Q: The target is an endosialidase from Cellulosilyticum, with this sequence: MAVVNEIIRVEENGALSFGNYELQEKTKVVDFEVEGRFYKAKTFYEVTKLKRDGALVYESLPGTAVHQFKVTDNGVSFEVEGNGSSQITMELEPATDYKLIISDVTVGNIRSTVSGKLSFSVDCAKEAQTVEIKKVK

The starting minibinder is: NKAYYILKNIHNKKLQIQQERFDPIYQKILEASGGKMSEDEKEKLEDFFRKIRRKFFKILQKIFKKLKRIILQ

Co-folded model of the target and the binder:
Amino acid sequence: MAVVNEIIRVEENGALSFGNYELQEKTKVVDFEVEGRFYKAKTFYEVTKLKRDGALVYESLPGTAVHQFKVTDNGVSFEVEGNGSSQITMELEPATDYKLIISDVTVGNIRSTVSGKLSFSVDCAKEAQTVEIKKVK
Amino acid sequence: NKAYYILKNIHNKKLQIQQERFDPIYQKILEASGGKMSEDEKEKLEDFFRKIRRKFFKILQKIFKKLKRIILQ
């Protein structure tokens, strides 16, 4: 796992990778176009944040690097690394129950807010972690 | 270790409770602006709420780490 030196890139399979928590100063990429959607990425040691067409996709406190970020009808999946524990906030479907899976272990269910916000933490101190968030039907 | 994952789930639910408290306030401020908040103003408002969430996260993280240590010894 490595930080994303380009700040944001599209992988060969179409997934997104973004974030460089090693930067000492805030760095942005704006108007990053993928399939007609425009992304804005902001990253450094304090925060990593991704927006698509003005809406929140992902935010971490402190900063992280994210690899293989995929958005599906059922939810999202990605790999995340950082210097320690990070609080992650995402915007998903409003008022919806999601199952959180971290490194292949089901942690539990979390219900998004009425605006779709969902927060949890991931501990990356020892190694990068995989995250899956799946809508509960 | 079942105890650890129960604790992790409670920890995450406490983080979500903070989001449930502050997200509606943020949304109400956006609505009161009538959609006329610039991207810079919106980012500053987001930064304000982010700082609040970070303070709560630090407190909850300290509690979680202490309990985790007890469970895993």

A: All structures and outcomes here are computed predictions, with no experimental check.

Q: The first mutation is F57Y. In helix 2, the binder's Phe57 rests against the target's Ser85, Ser86, Gln87 and Ser121. What does adding a hydroxyl do?

A: It is predicted to be tolerated, with no real gain, so the starting design remains the template for further mutations. Tyr57 hydrogen-bonds to the target's Ser85 and still touches Gln87. The new bond may simply offset the lost packing.

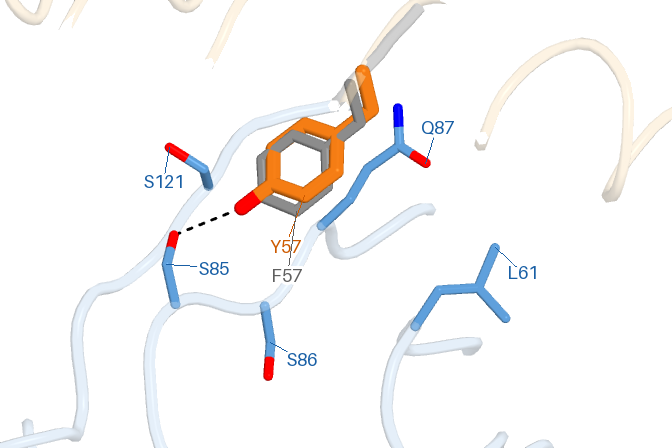
F57Y beside the target's Ser85, Gln87 and Ser121, with the old side chain gray, the new one orange and target residues blue. Each close-up shows one of several predicted models, with close polar atoms joined by dashes; the text counts only contacts that most of the models share.

Q: What about E43F? The binder's Glu43, also in helix 2, forms salt bridges with the target's Lys40 and Lys42.

A: Predicted affinity falls sharply, and the binder cannot be placed reliably. Phenylalanine cannot pair with those lysines, so the negative charge is probably an important anchor.

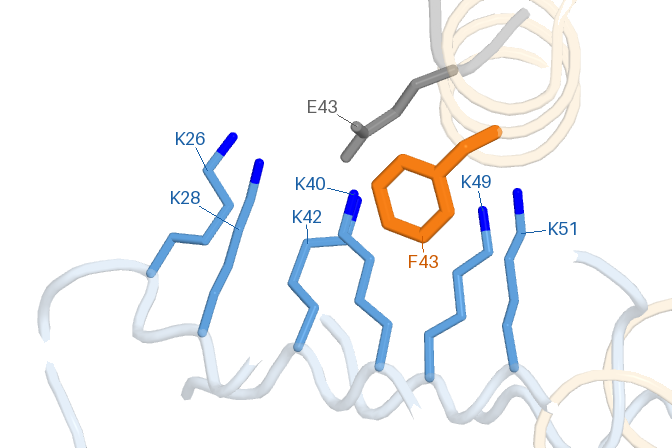
E43F, overlaid on the earlier pose, near the target's Lys40 and Lys42.

Q: In helix 1, the binder's Leu15 lies against the target's Phe120 and Ser121. How does L15Y fare?

A: It is expected to be a much weaker binder, with no dependable pose. Tyrosine's rigid, hydroxyl-tipped ring may not fit the space that leucine fills.

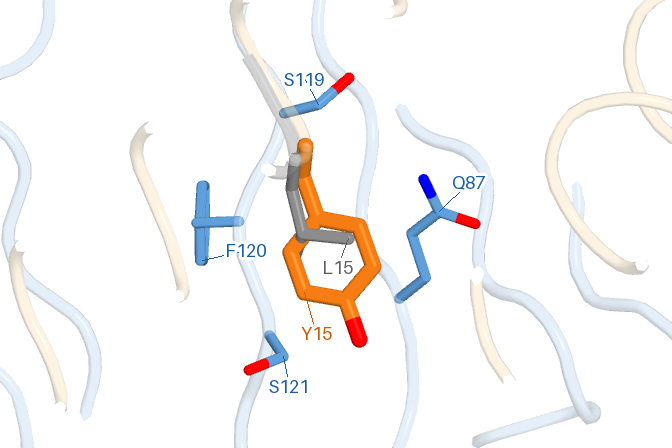
L15Y by the target's Phe120 and Ser121.

Q: Take Q19H, D23E and E46W together. The binder's Gln19 touches the target's Thr113 and Lys117, while Asp23 bonds to target Thr113, Ser115 and Lys117. The binder's Glu46 pairs with target Lys49 and Lys51.

A: This variant underperforms in silico. His19 and Trp46 both contact the target's Thr89 and Lys117, and hydrogen-bond to its Ser119 and Glu59 respectively. Glu23 keeps only the bond to target Ser115. Lost salt bridges may outweigh the new contacts, though no single mutation can be blamed.

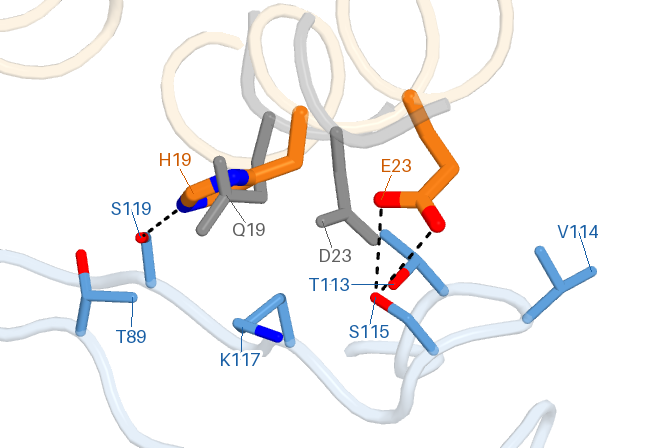
Q19H and D23E near the target's Thr113, Ser115, Lys117 and Ser119.

Q: And K8R, N9S, L15I and K68R? The binder's Lys8 and Asn9 touch the target's Val107, with Lys8 also hydrogen-bonding to target Ser121. Binder Leu15 meets target Phe120 and Ser121, and binder Lys68 pairs with target Asp123.

A: Predicted affinity is about level, and the template stays. Arg8 keeps the Val107 contact without the hydrogen bonds, Ser9 hardly reaches the target, and Arg68 preserves the salt bridge. Ile15 lies against the target's Gln87 and Ser119 through Ser121, suggesting that another aliphatic side chain of leucine's size fits.

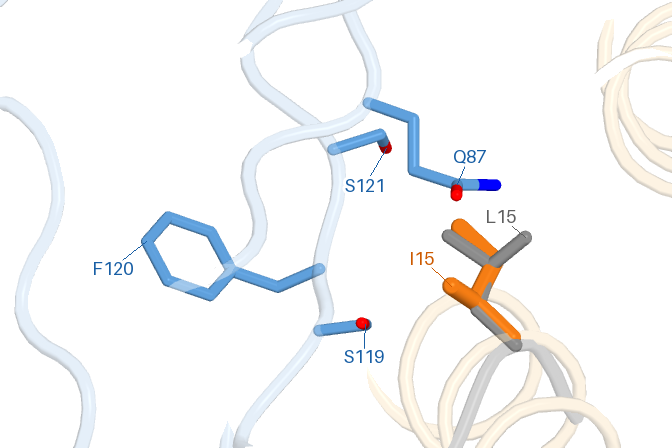
L15I with the target's Gln87, Ser119, Phe120 and Ser121.

Q: What of K8Y alone, replacing the lysine that touches the target's Val107 and hydrogen-bonds to Ser121?

A: It is predicted to be advantageous and becomes the template. Tyr8 packs against the target's Val107 and Ser121 and retains the bond to the Ser121 backbone. A ring probably covers this partly hydrophobic surface better than a flexible, charged chain.

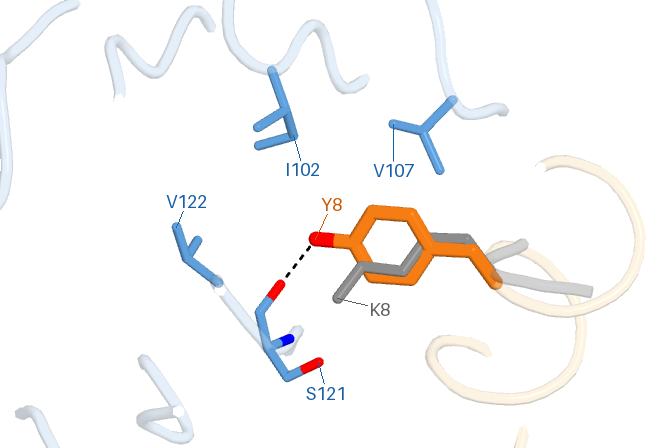
K8Y near the target's Ile102, Val107 and Ser121.

Q: Next come Q19L, E20K and Q61E. The binder's Gln19 contacts target Thr113 and Lys117, Glu20 grazes target Arg111 and Thr113, and Gln61 hydrogen-bonds to target Ser85.

A: The set is predicted to be tolerated but is not kept. Leu19 extends its packing to the target's Thr89, Leu118 and Ser119, Lys20 remains marginal, and Glu61 keeps the hydrogen bond. The wider packing brings no net benefit in this combination.

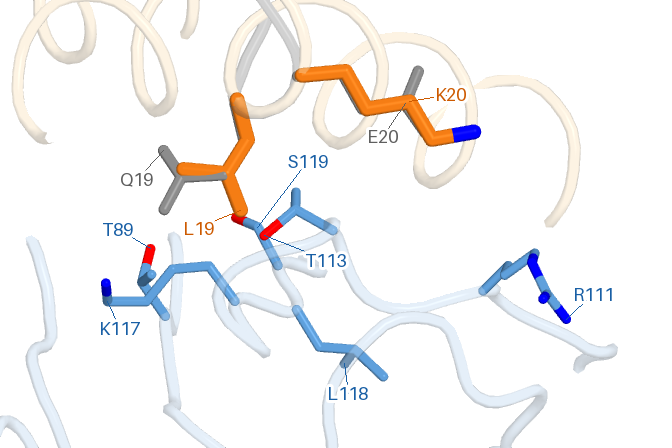
Q19L and E20K near the target's Thr89, Arg111, Thr113 and Lys117.

Q: How about L15A, R54T and Q61R? The binder's Leu15 now touches target Gln87, Phe120 and Ser121, Arg54 skims target Glu46, and Gln61 bonds to target Ser85.

A: The variant is predicted to bind far more weakly, and its placement is uncertain. Alanine could leave a gap where leucine packed, but the other mutations may contribute too.

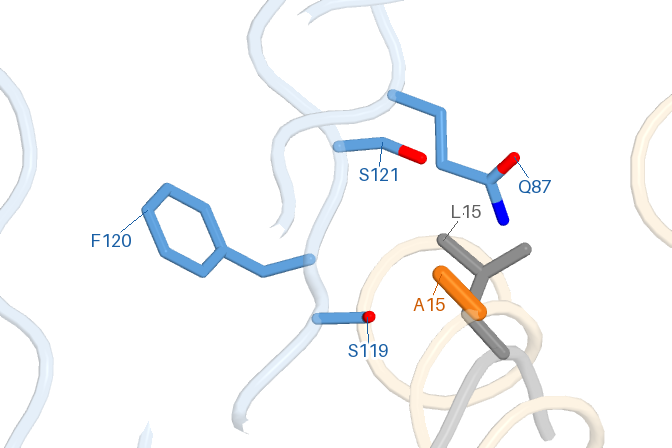
L15A facing the target's Gln87, Phe120 and Ser121.

Q: Late in helix 2, the binder's Lys68 now only brushes the target's Asp123. What does K68V do?

A: Predicted affinity hardly moves, and the template is unchanged. Val68 has no lasting contact with the target, so this peripheral charge seems dispensable.

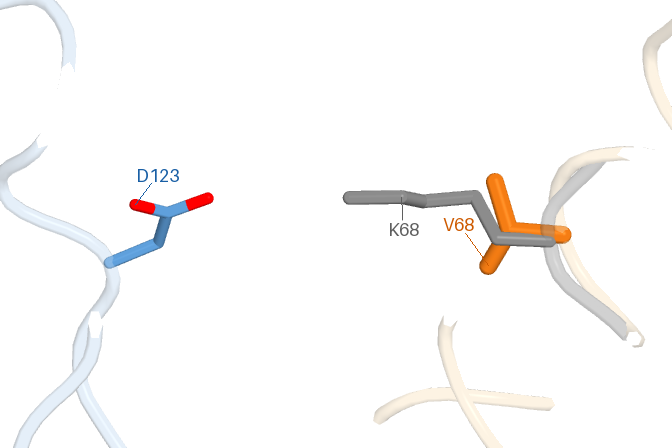
K68V and the target's Asp123.

Q: Consider Q18V, R21A, R54L and Q61V. The binder's Gln18 and Arg21 have no regular target partner, Arg54 skims target Glu46, and Gln61 bonds to target Ser85.

A: This variant outperforms the template in silico and replaces it. Leu54 settles against the target's Leu61 and Pro62, and Val61 against its Ser85, while Val18 and Ala21 stay out of contact. Added hydrophobic packing by helix 2 is a plausible cause, although no mutation is isolated.

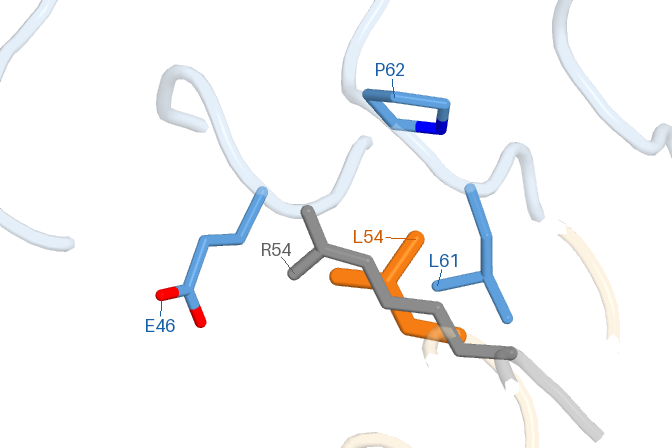
R54L near the target's Glu46, Leu61 and Pro62.

Q: What about N12S, D47L, K51I and R53K? The binder's Asn12 touches target Phe120 and bonds to the backbone of target Ser121. Binder Asp47 pairs with target Lys26 and Lys42, binder Lys51 grazes target Glu46, and binder Arg53 pairs with target Glu59 beside Leu61.

A: Together they are predicted to be severely damaging, leaving no trustworthy pose. Serine may be too short for the backbone bond, and leucine cannot form salt bridges, but the effects cannot be separated.

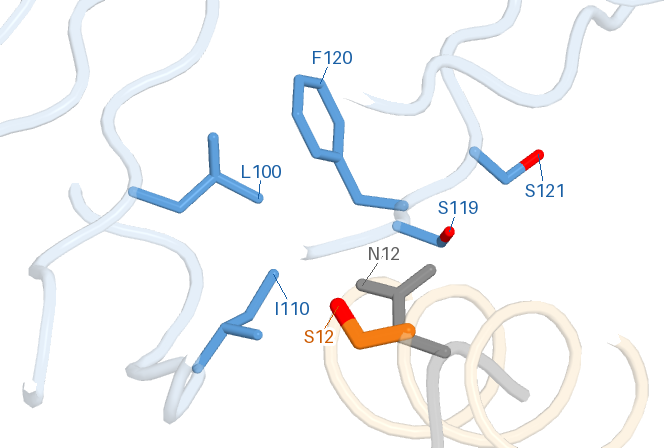
N12S, overlaid on the earlier pose, by the target's Phe120 and Ser121.

Q: Then K14S, A21Q, R50E and F57H? The binder's Lys14 and Ala21 make no sustained target contact. Its Arg50 pairs with target Glu46 and touches target Val47 and Leu61, but lies near the like-charged Lys42. Binder Phe57 covers target Pro62 and Ser85 through Gln87.

A: Predicted affinity holds steady, so the template stands. Glu50 pairs with the target's Lys42 and Lys49 but approaches its Glu59, perhaps exchanging one repulsion for another. His57 touches target Ser86 and Gln87 and bonds to the backbone of Leu61 and Ser85. Ser14 and Gln21 find no partners.

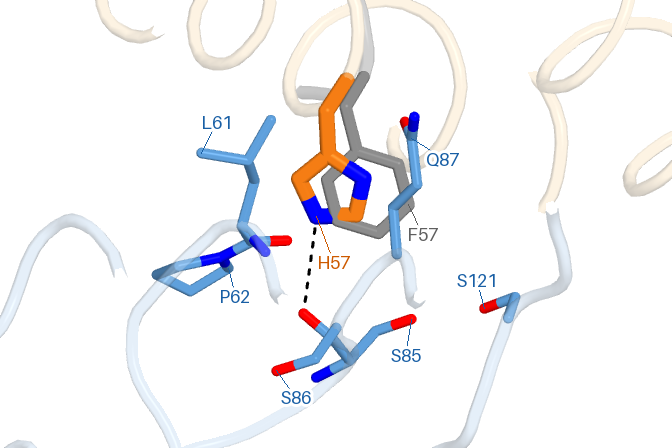
F57H among the target's Leu61, Ser85, Ser86 and Gln87.

Q: How do E43R, D47T and F57V fare? The binder's Glu43 pairs with target Lys26, Lys28, Lys40 and Lys42, and Asp47 shares Lys26 and Lys42. Binder Phe57 covers target Pro62 and Ser85 through Gln87.

A: The variant is expected to be a weaker binder. Arg43 and Thr47 lose touch with the target, and Val57 reaches only its Gln87. Both the missing acids and the missing ring could matter.

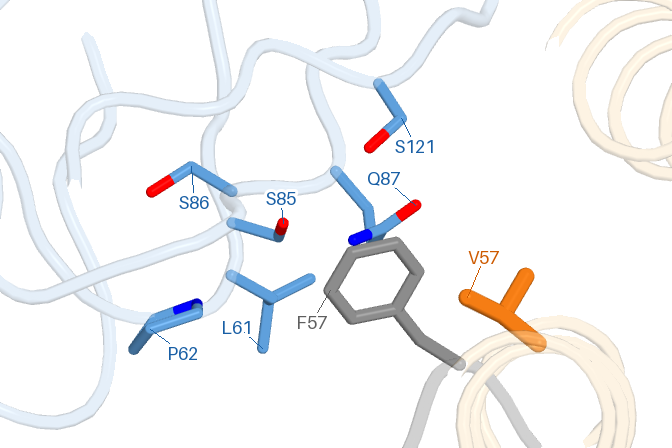
F57V near the target's Pro62, Ser85, Ser86 and Gln87.

Q: The binder's Phe48, in helix 2, has no consistent target contact. What happens with F48I?

A: It is predicted to be tolerated and is not adopted. Ile48 also stays clear of the target, which probably explains the lack of effect, although nearby salt bridges rearrange.

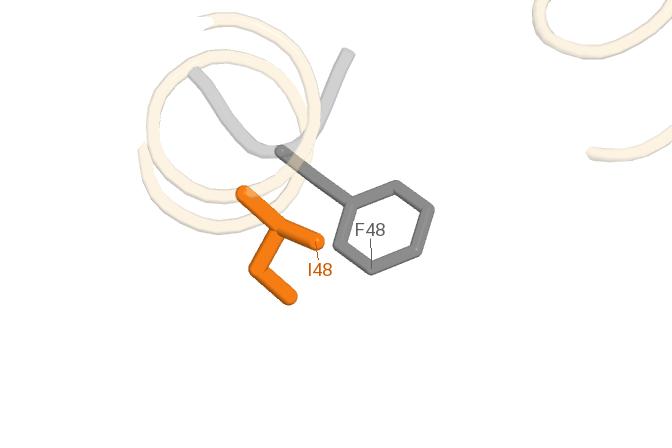
F48I, with no target residue close enough to draw.

Q: And N12D, R53M and F57L? The binder's Asn12 meets target Phe120 and the Ser121 backbone, Arg53 meets target Glu59 and Leu61, and Phe57 covers target Pro62 and Ser85 through Gln87.

A: Predicted affinity falls steeply, and no reliable complex emerges. Aspartate lacks asparagine's hydrogen-bond donor, methionine cannot form a salt bridge, and leucine has no ring. Any of these might be responsible.

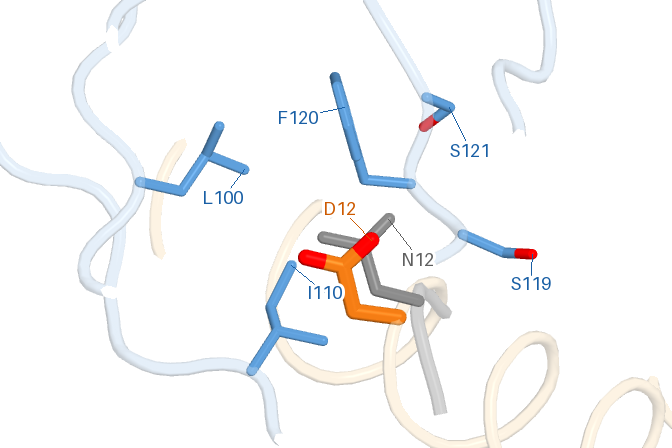
N12D beside the target's Phe120 and Ser121.

Q: In helix 1, the binder's Gln16 touches the target's Leu118 and hydrogen-bonds to the backbone of its Arg111 and Ser119. What does Q16T do?

A: It is predicted to bind much more weakly, and the binder shifts. Thr16 ends up at the target's Val107 and Ser121 backbone, contacts that the binder's Tyr8 loses. Glutamine's long, amide-tipped side chain probably holds the helix in register in a way threonine cannot.

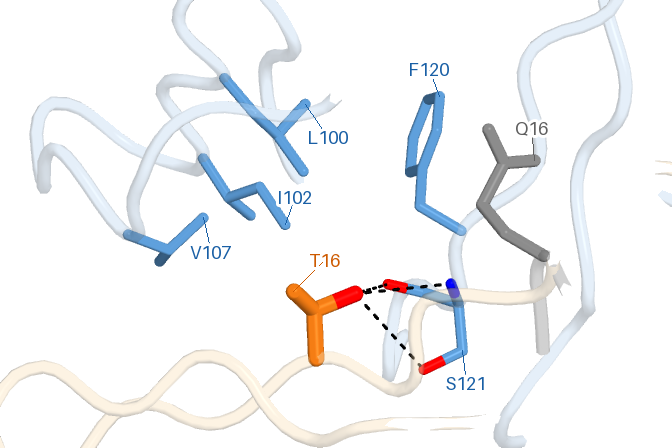
Q16T near the target's Val107 and Ser121, with the old binder overlaid on the new pose.

Q: What of I17K, R50A and K65R? The binder's Ile17 has no stable target contact, and Lys65 brushes target Ser85. Binder Arg50 contacts target Glu46, Val47 and Leu61, close to the positive Lys42.

A: Predicted affinity rises, and this becomes the template. Ala50 still touches the target's Leu61, Lys17 has no partner, and Arg65 remains marginal. Alanine may relieve the repulsion from Lys42 without adding another, as glutamate did, but the credit belongs to the whole set.

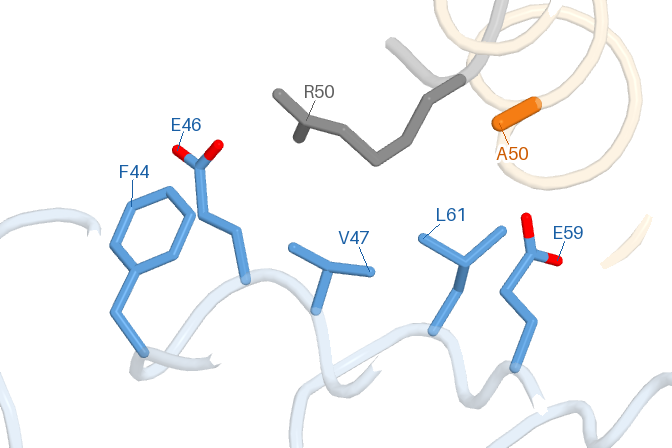
R50A near the target's Glu46, Val47, Glu59 and Leu61.

Q: How about N12F, E20A and E46K? The binder's Asn12 meets target Phe120 and the Ser121 backbone, Glu20 grazes target Arg111 and Thr113, and Glu46 pairs with target Lys49 and Lys51.

A: The variant underperforms badly in silico, with no credible pose. Phe12 cannot make the side-chain hydrogen bond, and Lys46 would face like charges, so either could be the cause.

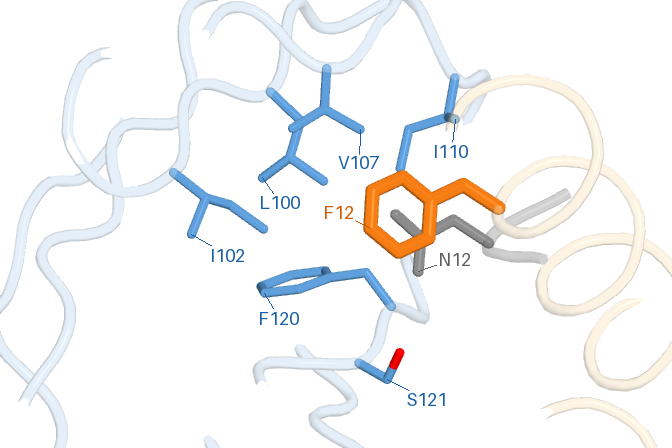
N12F near the target's Ile110, Phe120 and Ser121.

Q: Which design is best overall?

A: The one carrying K8Y, I17K, Q18V, R21A, R50A, R54L, Q61V and K65R. It is predicted to bind far more tightly than the starting design, with a confidently modelled interface: NKAYYILYNIHNKKLQKVQEAFDPIYQKILEASGGKMSEDEKEKLEDFFAKIRLKFFKILVKIFRKLKRIILQ

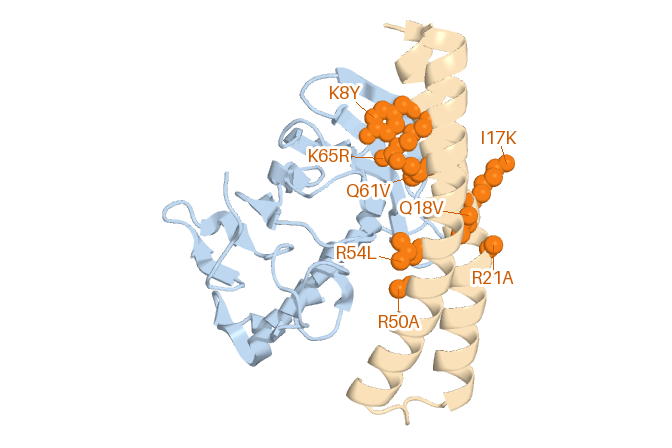
The final complex, target pale blue and binder pale orange, with side chains that differ from the start as orange spheres.

Q: What does this target want from a binder?

A: In helix 1, the predictions favor tyrosine at position 8 against the target's Ile102 and Val107, a leucine-sized aliphatic residue at 15 against its Phe120, and glutamine at 16 to bond with its backbone. They also favor keeping the binder's Asn12, though it is only ever replaced alongside other mutations.

In helix 2, they favor acids at 43, 46 and 47 facing the target's lysines, with the clearest evidence at 43, and arginine at 53 opposite its Glu59. A ring suits 57, over the target's Ser85 through Gln87. Alanine at 50 and leucine at 54 appear to suit the target's Leu61, though both arrive in groups. Binder positions 48 and 68 look permissive.

The predictions argue against removing or reversing those negative charges, putting a bulky ring at 15, or shortening the side chain at 16.